The target is an imm11 family protein from Niveibacterium.

Target sequence: MHYLLRSARETYPSIVLRSAIEQLDWVSGARFVQPMPVLDFEFESPHGFVWPDYLRPNSAIPLFSGTMCDVLQGAGVSNVDYYPARVTNTVTGETRAYSAANIIGIAAAMDRELSVYEPARRHPVMVRSIDRLVIDESRCQGLRLFRLAEYDLLVLVDEQVARILGAAPLTGVRIDNPVDWDGFAD

Starting minibinder: MEEKEIKELEIMVKIIEKNQNSSNSSFYKEMKDELLDLIEDLLFKTEDPKELRELYRELRAIRI

Co-folded model of the target and the binder:
């Protein structure tokens, strides 16, 4: 069984990327072959900020704390390339290190019979919207963490990874049953 | 794809977004559907332009 891995984005302000990496696609499931500079991300918060273990900026680049990375590795996730990132609160000057995660693996794992969705008219895989998401476990390719090809903002984890993440002392991490997802909040 | 072509698509997405509450909603809904069709065709034919995928995600999220 697979679950949606999400950041609690409603709990923090918009985070913007300031590094020039426009040619890279962080949702493709494909490994990068070029060297990467340290990535700079910024947000504005005039009050105290509690730094969560999972930040998702306006771009679709997951930012994991060192603790989050360790938990994923201990859970047997081996298909993520990590790149150094700095996240800065421009009001206070406070900066923290994160890892920008390129997830290597994308699978067309949506159950087309049980899911309720609007298909793309001119693309064989992508969908326009999802009202009810059901995952076909036979199509997950044995991946423990991967992007959904039909809706590539979504990241899925298997039940063992979900259980380990839920038991870890992490903040800002959500594990949702796909059928309970409302199709809108990312 | 050329930078100019991506910019033209960006402009069309912004026009739709600014008009999502327009009294002429059927016009902008049709424009959105046609633009979704176009971007879907380009994504299917193009090896992997990141900007096109970002525009597609933005466009499909606009509610009219």
């Amino acid at each position: 069984m697979h679950y949606l891995l999400r950041s609690a984005r409603e709990t923090y302000p918009s985070i913007v990327l300031r590094s020039a990496i426009e040619q890279l696609d962080w949702v493709s499931g494909a490994r990068f072959v070029q060297p990467m500079p340290v990535l700079d991300f910024e947000f504005e918060s005039p009050h105290g900020f509690v730094w969560p273990d999972y930040l998702r900026p306006n771009s679709a680049i997951p930012l994991f704390s060192g603790t989050m990375c360790d938990v994923l590795q201990g859970a047997g996730v081996s298909n993520v390339d990590y790149y150094p990132a700095r996240v800065t609160n421009t009001v206070t000057g406070e900066t923290r290190a994160y890892s920008a995660a390129n997830i290597i693996g994308i699978a067309a794992a949506m159950d087309r019979e049980l899911s309720v969705y609007e298909p793309a008219r001119r693309h064989p895989v992508m969908v326009r919207s999802i009202d009810r998401l059901v995952i076909d476990e036979s199509r997950c390719q044995g991946l423990r963490l991967f992007r959904l090809a039909e809706y590539d903002l979504l990241v899925l984890v298997d039940e063992q990874v979900a259980r380990i993440l839920g038991a870890a002392p992490l903040t800002g991490v959500r594990i949702d049953n796909p059928v309970d997802w409302d199709g809108f909040a990312d | 794809m050329e930078e100019k072509e991506i910019k033209e698509l960006e402009i069309m997405v912004k026009i739709i977004e600014k008009n999502q509450n327009s009294s002429n909603s059927s016009f902008y809904k049709e424009m959105k559907d046609e633009l979704l069709d176009l971007i879907e065709d380009l994504l299917f034919k193009t090896e992997d332009p990141k900007e096109l995928r970002e525009l597609y995600r933005e466009l499909r999220a606009i509610r009219i």

All structures and outcomes here come from computational prediction, and none was measured in an experiment.

## Variant 1: Y56R

Y56R scored below the starting design. Y56, in the binder's third helix, had rested against target M126. With arginine there, the complex could not be modelled reliably, perhaps because a flexible, charged chain is a poor partner for methionine.

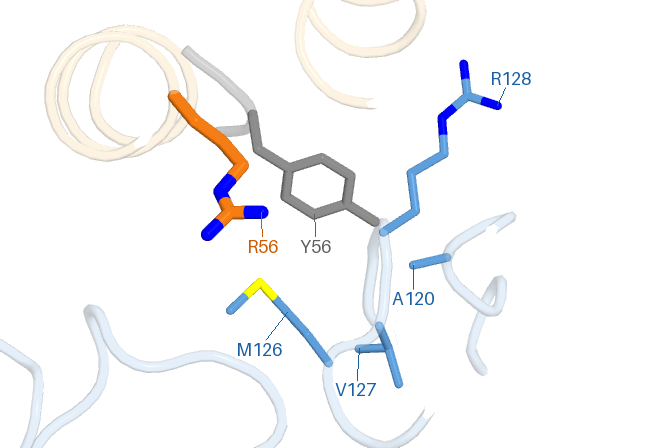
Y56R near target M126, V127 and R128, with the old side chain in gray, the new one in orange and target residues in blue. Here and below, any dashes link polar atoms that lie close in one sampled model; only those that persist from model to model count as bonds in the text.

## Variant 2: R63K

R63K gave stronger predicted binding and became the working design. In the binder's C-terminal loop, both residues lay against target F184 and carried a positive charge, so the contacts don't explain the gain.

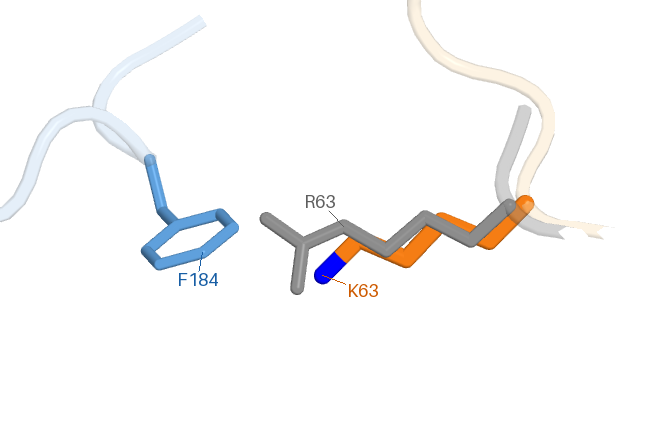
R63K beside target F184.

## Variant 3: K50I

K50I scored level with the working design and was not kept. The helix 3 lysine had touched target E22, L24 and D25, while isoleucine touched Q23, L24 and D25. Salt bridges appeared from binder D41 to target R122 and binder R57 to target D25, without any net benefit.

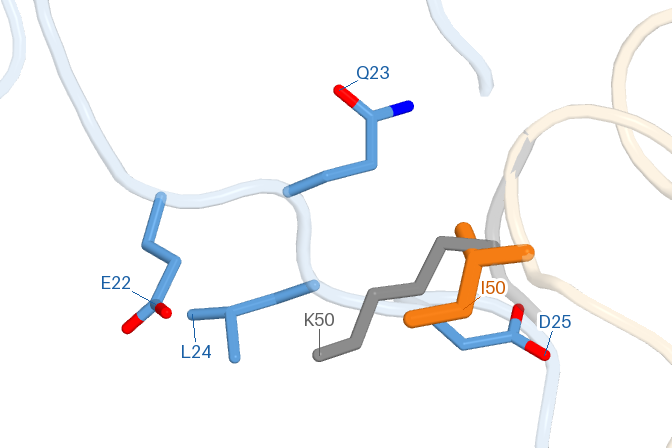
K50I with target E22, Q23, L24 and D25.

## Variant 4: Y56N

With Y56N, predicted binding was far weaker. No dependable bound structure emerged, but a short, polar asparagine probably could not cover target M126 as the ring had.

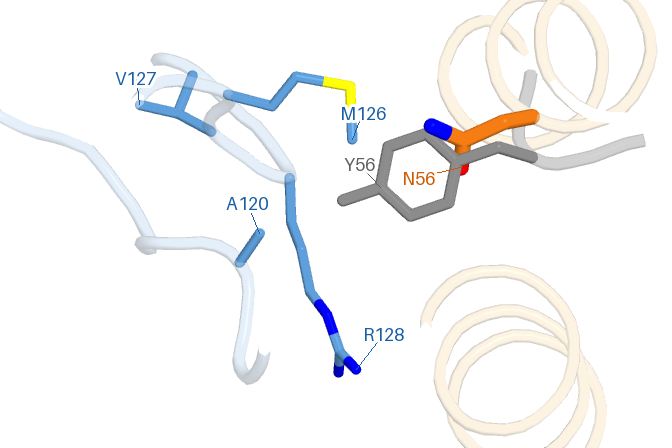
Y56N near target A120, M126, V127 and R128.

## Variant 5: E40Q and R53H

Together, E40Q and R53H scored below the working design, and the binder's placement became uncertain. E40, in helix 2, had hydrogen-bonded to the backbone of target R121 and R122 and formed a salt bridge with R128. Binder R53, in helix 3, had paired with target D152. Both substitutions removed a charge, and either could have been responsible.

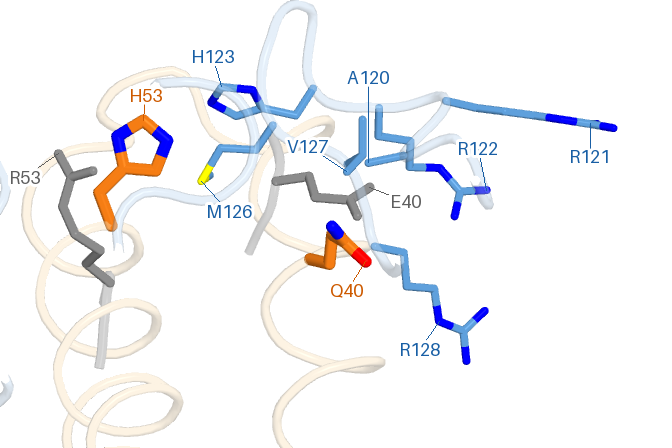
E40Q and R53H with target residues including R121, R122, H123 and R128.

## Variant 6: Y56F

Y56F weakened predicted binding. Phenylalanine kept the ring that had met target M126 and lacked only the hydroxyl, yet the modelled complex was unreliable. No hydrogen bond from that hydroxyl to the target had been seen, leaving the loss unexplained.

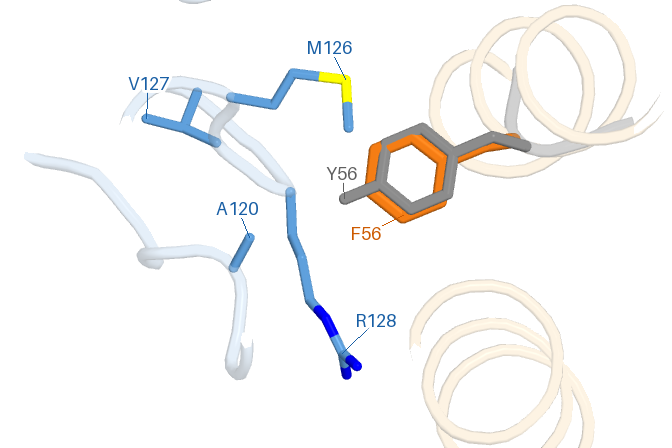
Y56F near target A120, M126, V127 and R128.

## Variant 7: R57F

R57F fell far below the working design. This helix 3 arginine had leaned on target L153, and its replacement left no trustworthy model of the complex. With target D25 and D152 nearby, a flexible, positive side chain may fit better than a rigid, neutral ring.

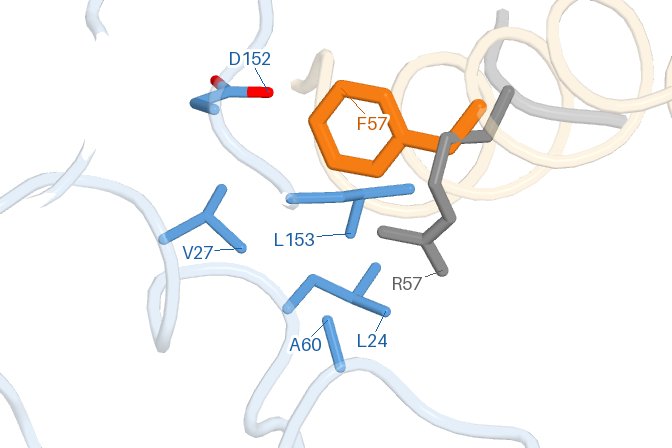
R57F among target L24, V27, D152 and L153.

## Variant 8: L36F

Predicted binding strengthened with L36F, which was carried forward. Both side chains sat against target R128 from helix 2, but an aromatic face can make a cation–π interaction with arginine, a plausible source of the gain. Binder R53 also gained a salt bridge with target D25, and binder R60 a hydrogen bond to the backbone of target E150.

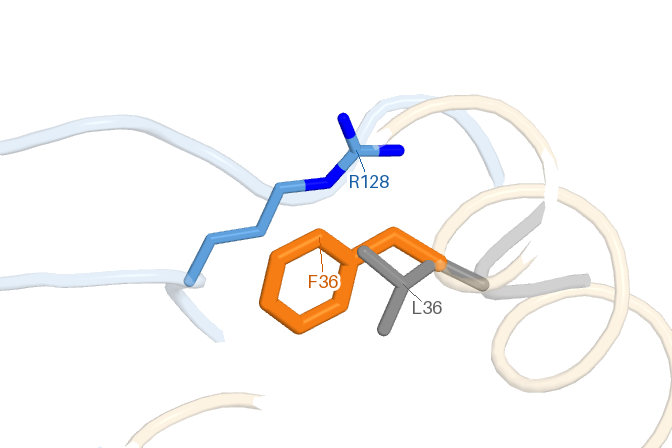
L36F beside target R128.

## Variant 9: K50I

Tried again alongside F36, K50I left the score about the same and was set aside. Isoleucine kept the contact with target L24 and added Q23, to which binder E51 now hydrogen-bonded. Meanwhile, binder D37, E40 and L43 lost close contact with target R122, H123 and M126, respectively, which may have offset those additions.

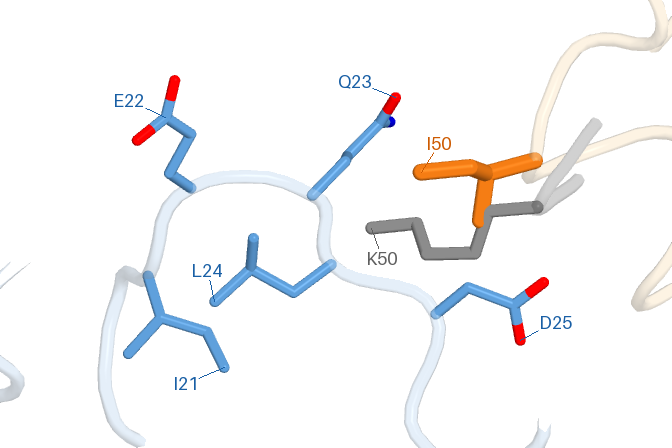
K50I with target Q23, L24 and D25.

## Variant 10: D48Q and Y56I

The D48Q and Y56I pair scored below the working design. D48, in the loop before helix 3, had only grazed target Q23, whereas binder Y56 lay on target M126. The variant could not be placed with confidence. Losing the tyrosine is the likelier cause given the earlier results, though neither substitution was tested alone.

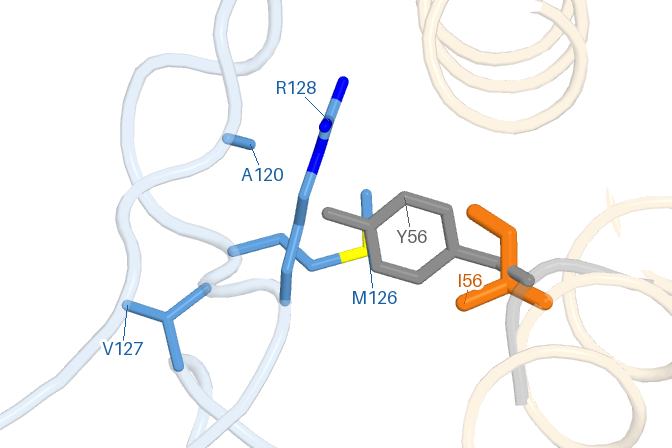
Y56I near target A120, M126, V127 and R128.

## Variant 11: I39V

I39V scored above the working design and replaced it. Neither residue at this helix 2 position made a consistent contact with the target. Binder R60 gained a salt bridge with target D152, so the smaller valine may have acted indirectly, by changing how the helices settled.

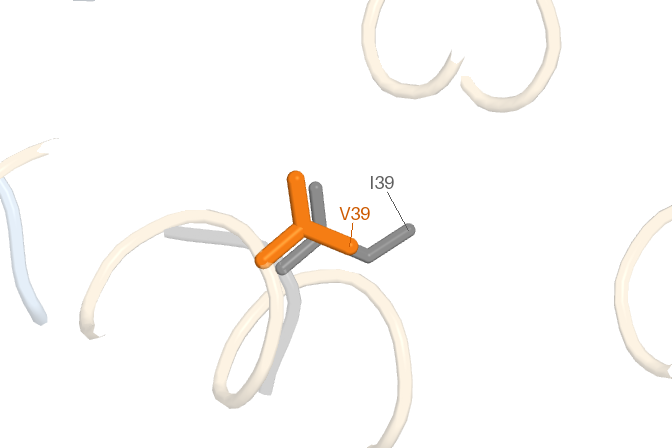
I39V, with no target residue close enough to be drawn.

## Variant 12: D37Q

D37Q made predicted binding much weaker. The helix 2 aspartate had formed salt bridges with target R122 and R128, and neutral glutamine instead hydrogen-bonded to R121. Binder E40 also lost its contacts with target R122 and H123. New contacts from binder F44 and Y56 did not compensate, suggesting that this arginine cluster needs the negative charge.

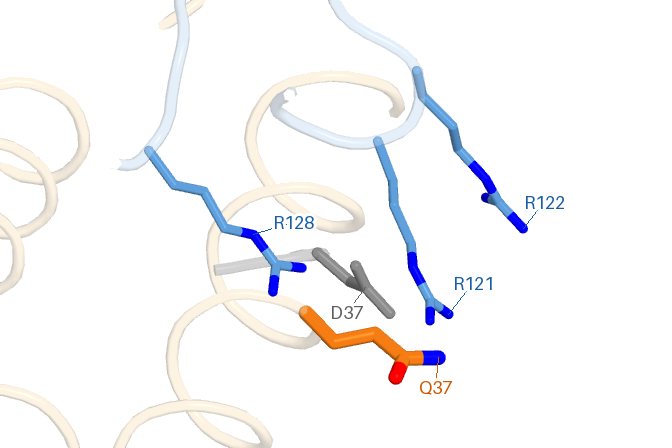
D37Q with target R121, R122 and R128.

## Variant 13: D37E, R53Q, Y56L and R57E

Combining D37E, R53Q, Y56L and R57E put the variant far below the working design, with no credible bound arrangement. D37E lengthened the acid facing target R122 and R128, R53Q removed the charge paired with target D25 and D152, and Y56L took the ring off target M126. R57E put a negative charge by target L153, where neighbouring D152 might repel it. Their individual effects cannot be separated.

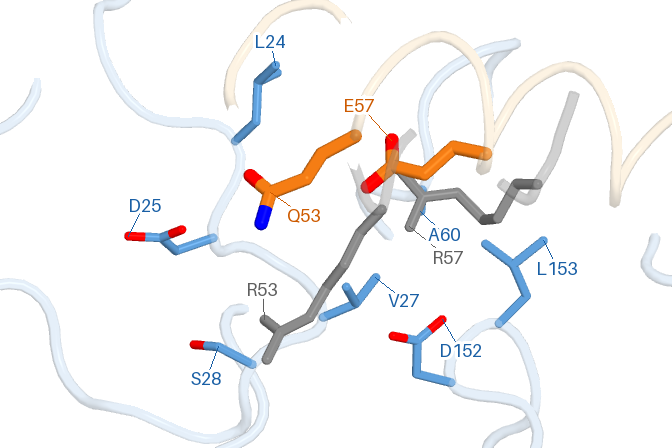
R57E and R53Q with target residues including D25, D152 and L153.

## Variant 14: R53Y and R60Q

R53Y with R60Q produced stronger predicted binding, and both entered the working design. Binder position 53 exchanged salt bridges with target D25 and D152 for contact with H123 and M126, including a hydrogen bond to H123. Further along helix 3, Q60 lost arginine's links to target D152 and E150, but kept the hydrogen bond to the V127 backbone and added a backbone hydrogen bond with Y151.

Elsewhere, binder K29 paired with target E118 and binder F44 reached target R122, while D37, E40 and D41 lost some contact. The arginines' salt bridges were evidently replaceable, though neither substitution can take the credit alone.

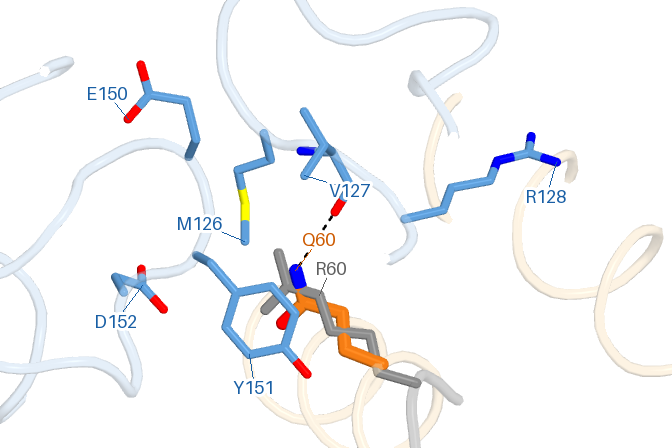
R60Q with target V127, E150, Y151 and D152.

## Variant 15: S25K, D41L, K50I and Y56F

The combination of S25K, D41L, K50I and Y56F scored above the working design and was adopted. In helix 2, binder position 25 stayed clear of the target, and L41 traded a salt bridge with target R122 for nonpolar contact with it. Binder I50 touched target Q23 and L24 as lysine had, and binder F56 met target V127 as well as M126. Binder E40 and Q60 gained hydrogen bonds to the backbone of target H123 and E150, respectively.

Alone, K50I had been neutral and Y56F unfavorable. Either the accompanying substitutions outweighed the cost of F56, or the changed surroundings, now including Y53, suited it better.

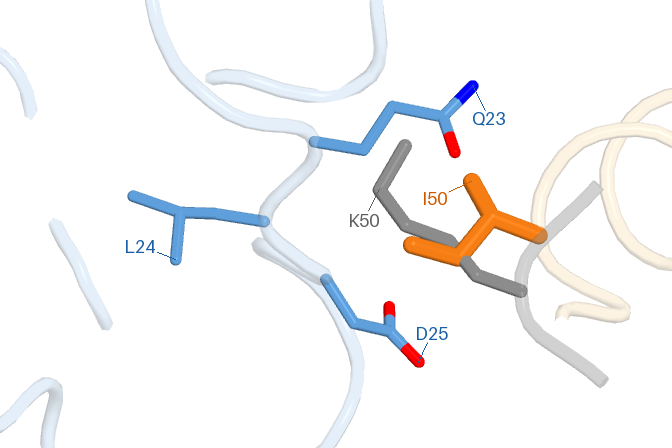
K50I with target Q23, L24 and D25.

## What the target wants

Variant 15 was the best overall, scoring far above the start with a confidently modelled interface. It carried S25K, L36F, I39V, D41L, K50I, R53Y, Y56F, R60Q and R63K.

Final sequence: MEEKEIKELEIMVKIIEKNQNSSNKSFYKEMKDELFDLVELLLFKTEDPIELYELFRELQAIKI

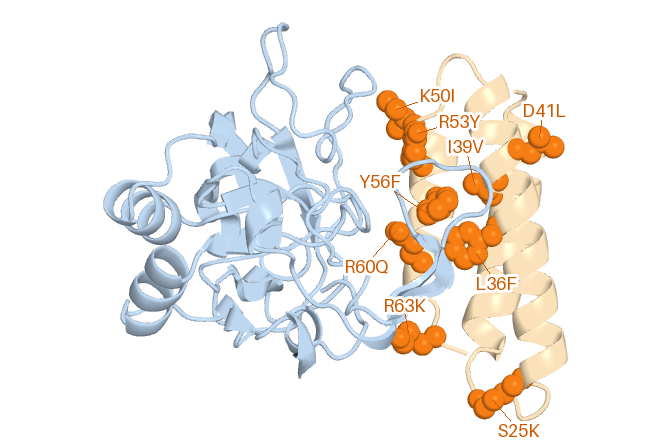
The final complex, with the target in pale blue, the binder in pale orange and side chains that differ from the start as orange spheres.

On helix 2, the predictions favor acids at binder positions 37 and 40, facing target R121, R122 and R128, and an aromatic ring at 36 against R128. The evidence is firmer for D37 than for E40, which was never changed alone. Nonpolar L41 and F44 can flank target R122.

On helix 3, they favor an aromatic residue at 56 over target M126 and arginine at 57 near target D152 and L153. Y53 against target H123 and Q60 bonding to the target's backbone were favored as a pair. Position 50 accepts lysine or isoleucine. Valine at 39 and lysine at 63 also helped for less clear reasons, with K63 finally pairing with target D131.

The predictions argue against neutralizing D37, putting phenylalanine at 57 or removing the ring at 56. Even the choice between tyrosine and phenylalanine at 56 needs checking in the design that will carry it.